The target is a SnoaL-like domain-containing protein.

Target sequence, possibly a single domain: MSLYAKIKAAEDSRDVDAYLACLHDDFVFVRHQSGTEVTKAEWAPTVTAMMESSALEISKQRCLYENDDIMIEHQFMKFADGTSEAVLVVNHIKDGKIIRVETGATPIK

Starting nanobody (VHH), numbered sequentially along the chain: QVQLQESGGGLVQAGGSLRLSCAASGSTFSPRFQGWYRQAPGKQREFVAISFGNKPRYAGSVKGRFTISRDNAKNTVYLQMNSLEPEDTAVYYCNVLRSFDLYWGQGTQVTVSA

Folding the sequences together gives this model.
């Protein structure tokens, strides 16, 4: 099962433990606009809250490219406050796990 | 761009209460995710409380004592801290997730004396 397929299955079932198991111990999340790096320990509570929320919806999720080193996906997200974004996610892979995520998002009115 | 400013920290005796505020500016939308983290000297920043879609989560060490809330009209997030213990002493940071970016405030010091 590809890493994309594992991540999508975890997100579809809202299984946060399965999602976190796909992250390397040295995982960092990087936001291009701010350049701020977020560690796995800091990111885990955030993604847990997002996956437990019934108001977060992911749609039109697709894998644009995947090999052993990189996986790129695009999706639309609708948040609890009713706002939406188009999200491009670049996942860097090490030892079959995501070690670094870089993301850009475009607000949709 | 989102700017965050924490306030409400200070010195309090054990058993006391404080209410932290986090004012957000430079945004035309209410924050989707509001959180509080804290960092004691020589320790890593640790999770305290998170709210997403009005469903709060708390670290086990603060559950039942701390309450996260917000006032959308004032674009402000609050952390009510009751039954404070010396172990709660730390710099408290608010954060906001917008477009998968975590914006952090500058922090406010909370000191709980025995």
């Amino acid at each position: 099962m590809s890493l994309y397929a594992k991540i999508k299955a975890a997100e579809d079932s809202r299984d946060v433990d399965a999602y976190l198991a796909c992250l390397h111990d040295d995982f960092v999340f990087v936001r291009h606009q701010s350049g701020t790096e977020v560690t796995k320990a800091e990111w885990a509570p955030t993604v847990t809250a997002m996956m437990e929320s019934s108001a977060l919806e992911i749609s039109k999720q697709r894998c644009l490219y995947e090999n052993d080193d990189i996986m790129i996906e695009h999706q639309f997200m609708k948040f609890a406050d009713g706002t939406s974004e188009a999200v491009l996610v670049v996942n860097h892979i090490k030892d079959g796990k995501i070690i670094r995520v870089e993301t850009g998002a475009t607000p949709i009115k | 761009q989102v700017q965050l400013q924490e306030s409400g920290g200070g010195l309090v005796q054990a058993g006391g209460s404080l209410r932290l505020s986090c004012a957000a500016s430079g945004s035309t939308f209410s924050p989707r995710f509001q959180g509080w983290y804290r960092q004691a000297p020589g320790k890593q920043r640790e999770f305290v409380a998170i709210s997403f879609g009005n469903k709060p989560r708390y670290a086990g060490s603060v559950k039942g004592r701390f309450t996260i809330s917000r006032d959308n009209a004032k674009n402000t997030v609050y952390l009510q801290m009751n039954s404070l213990e010396p172990e709660d002493t730390a710099v408290y940071y608010c954060n906001v997730l917008r477009s998968f970016d975590l914006y952090w405030g500058q922090g406010t010091q909370v000191t709980v004396s025995a």

No binder here has been made or assayed; all structures and binding effects are computed predictions.

## Position 100

I'm deciding whether to order p.Phe100Asn. Does this mutant bind better or worse than the starting nanobody?

Prediction: Neither; it is about the same. In the binder's CDR3, Phe100 lies among target Phe29, Trp43, Met50, Met77, Val87 and Thr103. Asparagine trades that largely hydrophobic packing for a hydrogen bond to Thr103, so the ring may contribute less than its contacts suggest. The starting design remains the incumbent.

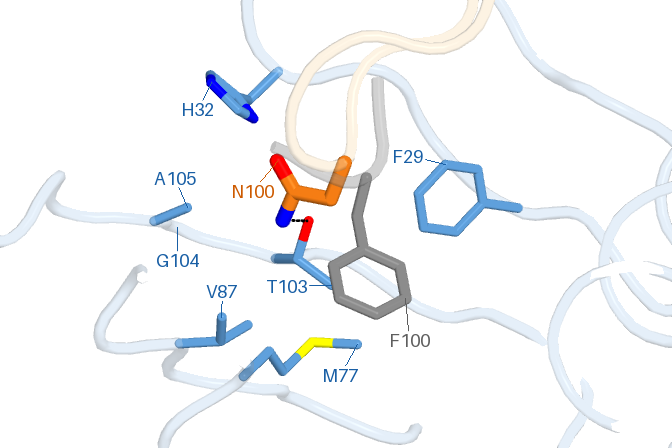
Binder p.Phe100Asn near target Phe29, Met77, Val87 and Thr103, with the old side chain gray, the new one orange and target residues blue. The close-ups each come from a single predicted structure, whose polar contacts are dashed; only those that persist from model to model count as bonds in the text.

## Positions 33 and 52

How does p.Phe33Trp/p.Phe52Lys rate: helpful, harmful or neutral?

Prediction: Harmful. In the incumbent, CDR1 Phe33 touches target Thr46, and CDR2 Phe52 rests against target Ala49, Met50, Ser53 and Leu56. The mutant cannot be placed reliably, leaving its contacts unknown. Either the larger ring or a charge on this partly nonpolar patch could be responsible.

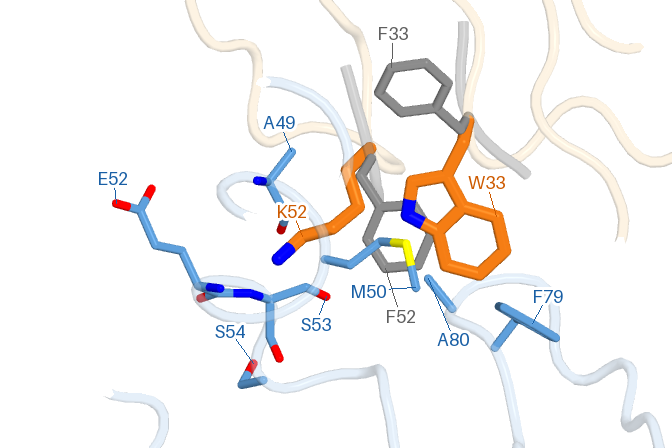
Binder p.Phe33Trp/p.Phe52Lys, laid onto the earlier pose, near target Ala49, Met50 and Ser53.

## Positions 52 and 101

Can p.Phe52Ala/p.Asp101Thr be regarded as beneficial for engaging the target?

Prediction: No, it is inconsequential. Of the old ring's partners, Ala52 keeps only target Ala49, but binder Phe33 picks up Ser53 and Leu56, perhaps compensating. In CDR3, Thr101 still touches target Arg31, giving up aspartate's salt bridge there while gaining a hydrogen bond to target Thr103.

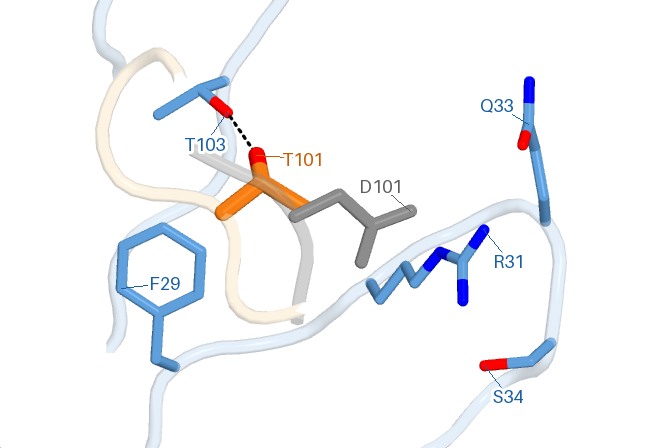
Binder p.Asp101Thr near target Arg31, Ser34 and Thr103.

## Positions 29 and 57

Does p.Phe29Val/p.Arg57Gln improve binding?

Prediction: No, it is roughly neutral. Binder position 29, in CDR1, has no lasting target contact with either side chain. In CDR2, Gln57 loses arginine's contact with target Thr48, keeps Ala49 and replaces the salt bridge to Glu52 with a hydrogen bond, which may be an adequate substitute.

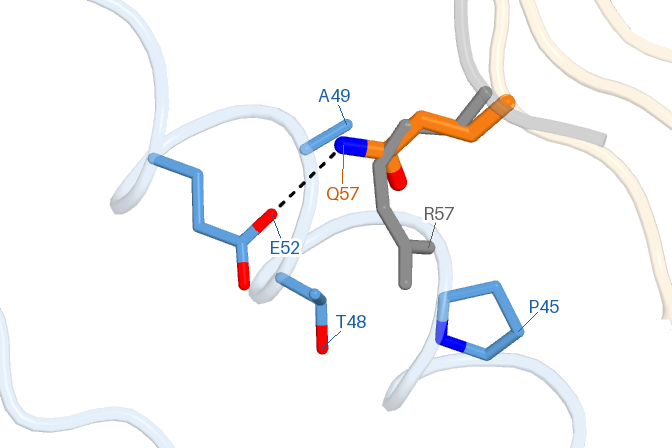
Binder p.Arg57Gln near target Thr48, Ala49 and Glu52.

## Position 55

True or false: compared with the incumbent, p.Lys55Arg changes binding very little.

Prediction: True. The substitution preserves a positive charge in CDR2, and neither side chain consistently reaches the target. A new contact between binder Tyr103 and target Arg31 brings no evident benefit.

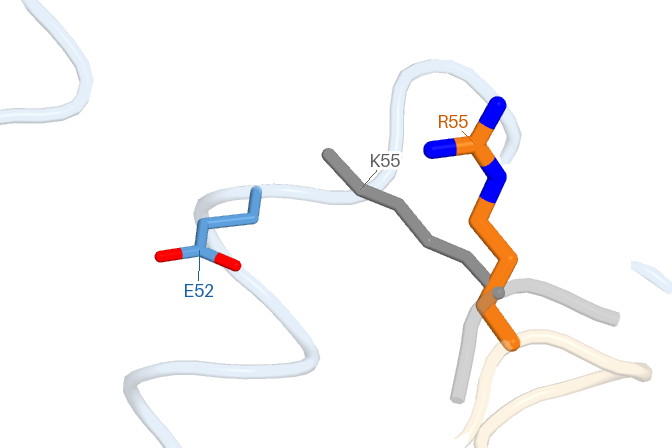
Binder p.Lys55Arg with target Glu52.

## Position 101

If I order p.Asp101Leu, should I expect better or worse binding?

Prediction: Neither; it stays about level. Leucine cannot form aspartate's salt bridge with target Arg31 and only grazes target Phe29 and His32. With CDR3 as it stands, that charge pair appears dispensable.

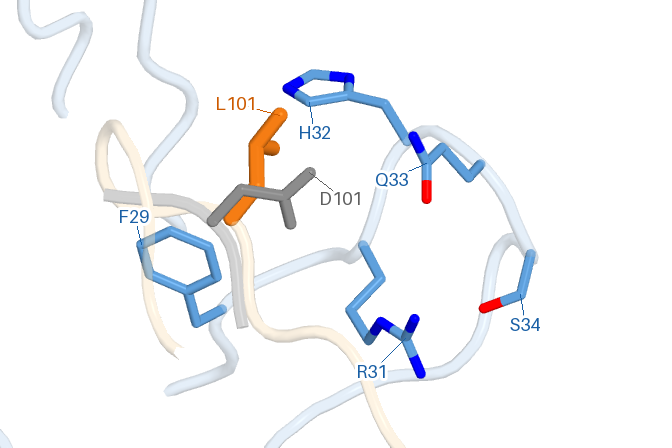
Binder p.Asp101Leu near target Phe29, Arg31 and His32.

## Positions 99 and 100

Does p.Ser99Gly/p.Phe100Leu help, hurt or make no difference?

Prediction: It helps greatly, and the mutant becomes the incumbent. In CDR3, Gly99 gives up serine's hydrogen bonds to target Glu85 and just brushes Phe79. Leu100 keeps target Phe29, Met50 and Met77, adding Arg31 and Phe79 while leaving Trp43, Val87 and Thr103. Binder Phe52 gains target Ala80, and binder Trp104 gains Glu42, though binder Arg32 loses Phe79, Asp81 and Thr83.

Glycine's flexibility may let the branched leucine settle into this hydrophobic pocket, but the credit belongs to the pair.

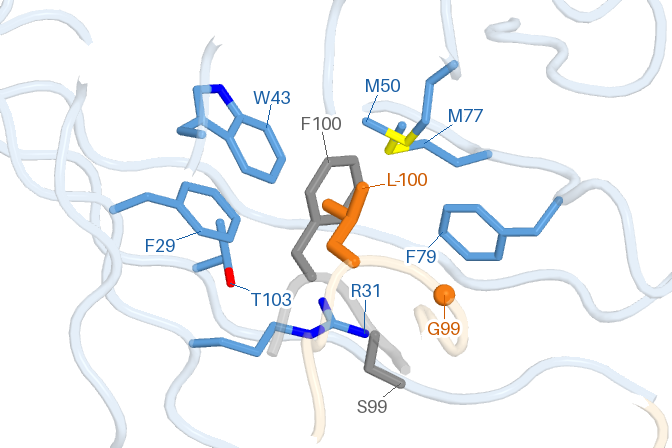
Binder p.Ser99Gly/p.Phe100Leu near target Phe29, Arg31, Met50, Met77 and Phe79.

## Position 100 again

Is p.Leu100Asn beneficial for target engagement?

Prediction: No, it is highly detrimental. Leucine's close packing gives way to glancing contacts with target Phe29, Met77, Phe79, Glu85 and Val87, and binder Asp101 loses a hydrogen bond to target Ser34. A polar amide seems a poor replacement for a well-seated leucine. Asparagine's earlier tie with phenylalanine came beside binder Ser99, in a loop that perhaps drew less benefit from the pocket.

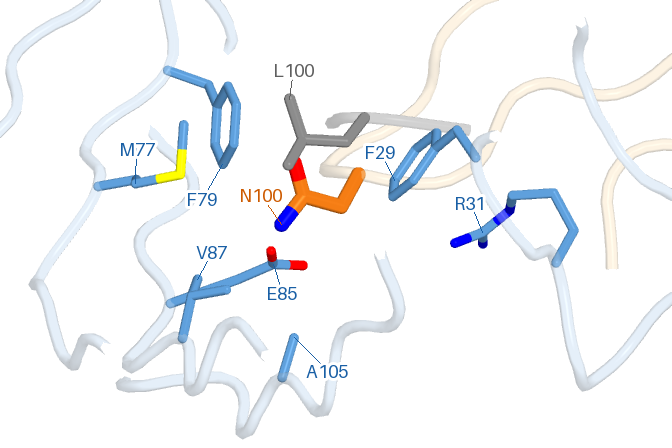
Binder p.Leu100Asn near target Phe29, Met77, Phe79 and Glu85.

## Position 102

Does p.Leu102Phe strengthen binding?

Prediction: Yes, and the substitution is carried forward. In CDR3, leucine rests only against target Val38. Phenylalanine keeps that contact, extends to Thr36, Trp43 and Thr46, and makes a backbone hydrogen bond to Thr36. The broad ring plausibly fills the space between the target's strand and helix more completely.

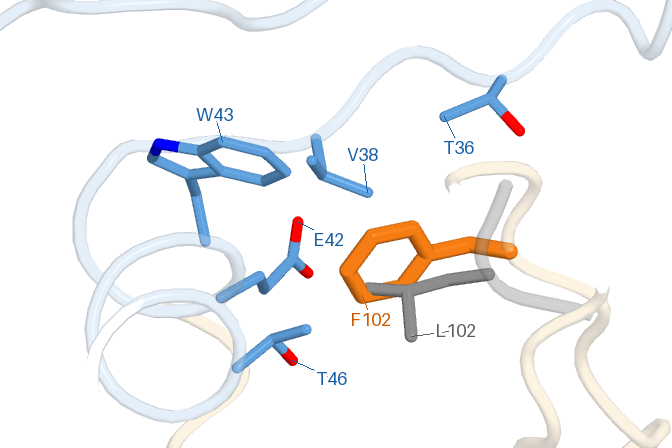
Binder p.Leu102Phe near target Thr36, Val38, Trp43 and Thr46.

## Position 101 again

True or false: p.Asp101Gly leaves binding nearly unchanged.

Prediction: False; binding deteriorates sharply. In this incumbent, Asp101 forms a salt bridge with target Arg31 and hydrogen bonds to the loop residues Gln33 and Ser34. Glycine merely skims Arg31 and Ser34, the pose shifts, and binder Phe102 loses its packing against target Thr36. Aspartate, replaceable in the starting design, now seems to anchor the remodelled CDR3.

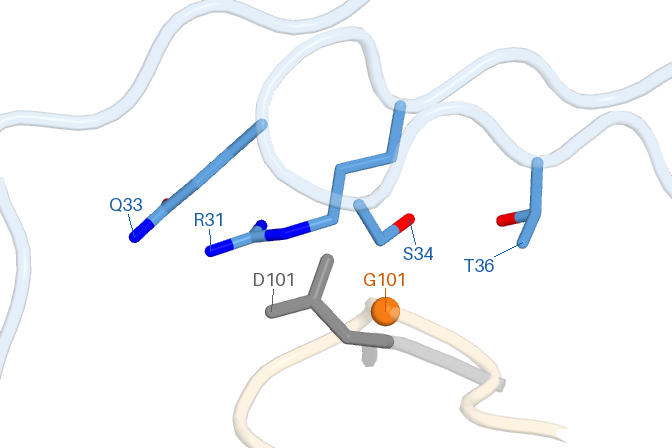
Binder p.Asp101Gly near target Arg31, Gln33 and Ser34.

## Positions 57 and 101

I'm considering ordering p.Arg57Gln/p.Asp101Ser. Does it bind better or worse than the incumbent?

Prediction: Worse. Gln57 again swaps the salt bridge with target Glu52 for a hydrogen bond. Ser101 hydrogen-bonds to target Arg31 and Ser34 but lacks aspartate's charge and its bond to Gln33. Since Gln57 was tolerated in an earlier pair, suspicion falls on serine, although this mutant cannot separate the two.

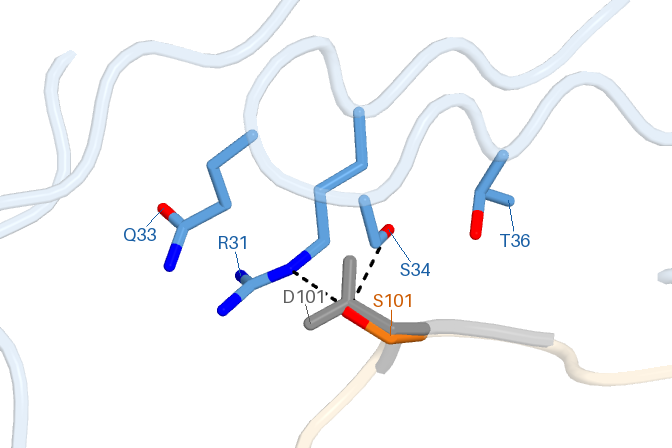
Binder p.Asp101Ser near target Arg31, Gln33 and Ser34.

## Positions 57 and 99

How would you rate p.Arg57Ala/p.Gly99Glu: helpful, harmful or neutral?

Prediction: Very harmful. Ala57 loses arginine's hold on target Ala49 and Glu52. Where glycine lightly touched target Met50, Phe79 and Asp81, Glu99 contacts Ala105 and brings its negative charge close to Glu85, and the pose shifts. Repulsion, added bulk and the missing salt bridge could each contribute.

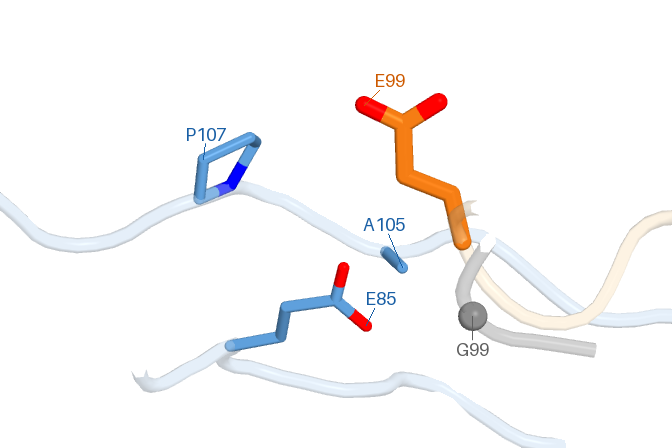
Binder p.Gly99Glu near target Glu85, Ala105 and Pro107, with the old binder laid onto the new pose.

## Positions 50 and 102

Can p.Ile50Gly/p.Phe102Trp be counted as beneficial?

Prediction: No, it is detrimental. In CDR2, Gly50 loses isoleucine's faint contact with target Thr46. Trp102 keeps all of phenylalanine's partners and adds target Glu42, but binder Trp104 loses that same residue, and binder Leu100 loses target Trp43. The larger ring may crowd its neighbours, or glycine may loosen CDR2.

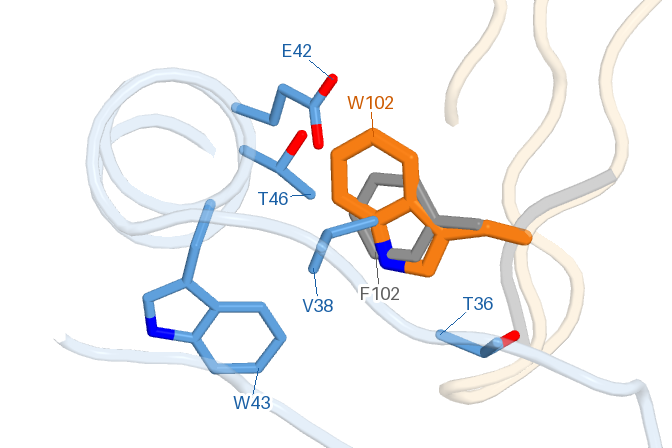
Binder p.Phe102Trp near target Thr36, Val38, Glu42 and Trp43.

## Position 97

Does p.Leu97Ala improve binding to the target?

Prediction: No, it makes little difference. Leu97, in CDR3, lies against Thr46 and Met50 on the target's helix, whereas alanine only just reaches Thr46. A new salt bridge from binder Arg98 to target Asp81 may offset the loss. The incumbent keeps leucine.

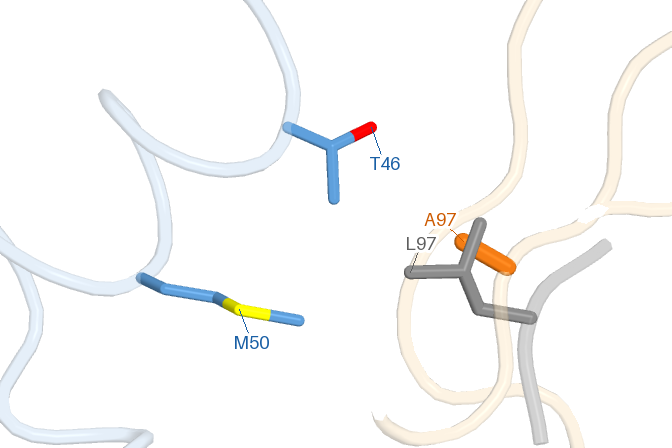
Binder p.Leu97Ala near target Thr46 and Met50.

## Position 31

True or false: p.Pro31Ser has very little effect on binding.

Prediction: False; binding improves, making this the incumbent. Proline in CDR1 has no persistent target contact, while serine sits against the target's loop residue Asp81. Neighbouring binder Arg32 exchanges its contact with target Ala80 for a salt bridge to Asp81. Removing proline's backbone constraint may let CDR1 approach this acidic residue more comfortably.

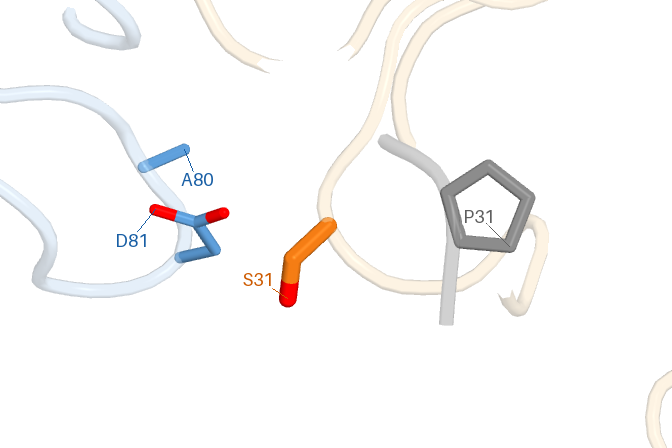
Binder p.Pro31Ser near target Ala80 and Asp81, with the old binder laid onto the new pose.

## Position 102 again

Before I order p.Phe102Met, is it likely to bind better or worse?

Prediction: Worse. Methionine retains only target Val38, losing Thr36, Trp43, Thr46 and the backbone hydrogen bond. That mirrors the original leucine and suggests that this site rewards a flat aromatic ring over hydrophobicity alone.

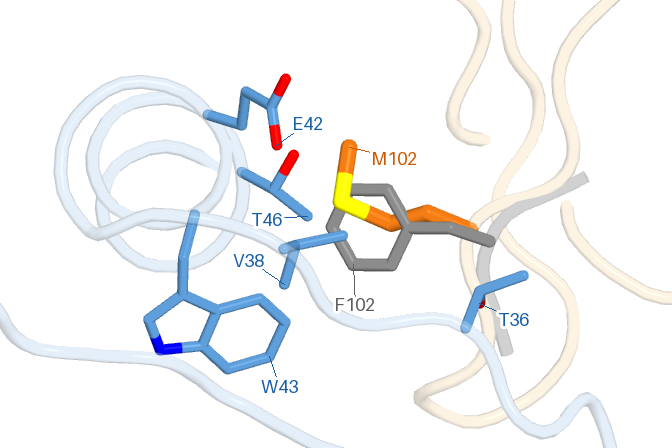
Binder p.Phe102Met near target Thr36, Val38, Trp43 and Thr46.

## Position 101 revisited

Is p.Asp101Gln helpful, harmful or neutral?

Prediction: Strongly harmful. Glutamine still touches target Arg31 and hydrogen-bonds to Ser34, but the salt bridge is gone, and binder Ser31 loses target Asp81. Removing the negative charge near target Glu85 does not make up for this. Together with glycine and serine, the result suggests that the remodelled loop needs a short, acidic side chain here.

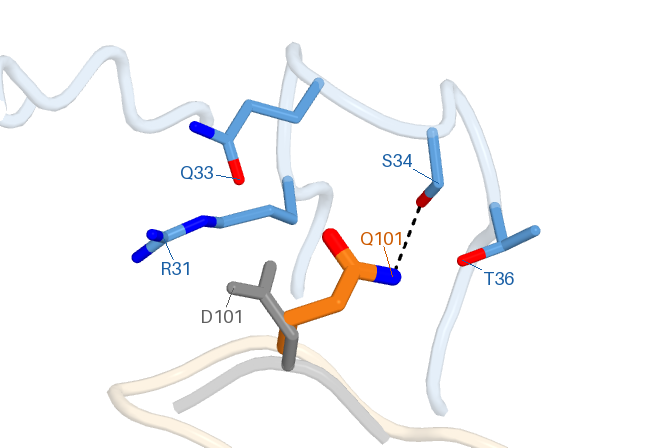
Binder p.Asp101Gln near target Arg31, Gln33 and Ser34.

## What does this target want from a binder?

The best design overall carries p.Pro31Ser/p.Ser99Gly/p.Phe100Leu/p.Leu102Phe. It has a confidently modelled interface and is predicted to bind far better than the starting nanobody.

Final sequence: QVQLQESGGGLVQAGGSLRLSCAASGSTFSSRFQGWYRQAPGKQREFVAISFGNKPRYAGSVKGRFTISRDNAKNTVYLQMNSLEPEDTAVYYCNVLRGLDFYWGQGTQVTVSA

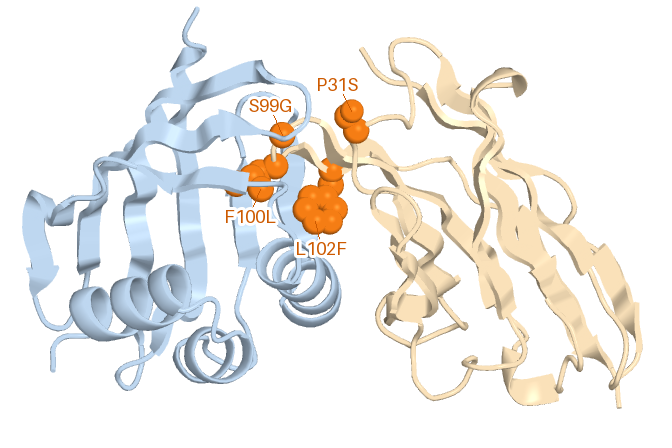
The final complex, with the target pale blue, the binder pale orange and side chains that differ from the start as orange spheres.

The predictions favor a CDR3 that pairs flexible Gly99 with Leu100, seated among target Phe29, Met50, Met77 and Phe79. Next come Asp101, holding target Arg31 and Ser34, and aromatic Phe102, spanning target Thr36, Val38, Trp43 and Thr46. In CDR1, they favor small Ser31, with Arg32 pairing with target Asp81.

Binder Phe33, Ile50, Phe52 and Arg57 cover the target's helix and nearby loops, while framework Tyr37 and Arg45 hold target Glu42, although their individual importance is not established. Binder positions 55 and 97 tolerate the substitutions tried.

With this CDR3 in place, the predictions argue against asparagine at binder position 100, losing the charge at 101, and leucine or methionine at 102. Glu99 near target Glu85 is also suspect, as are Trp33, Gly50, Lys52, Ala57 and Trp102, but each appears only in a double mutant. Tolerance depends on context: a position that seems dispensable in one loop can matter greatly once its neighbours change.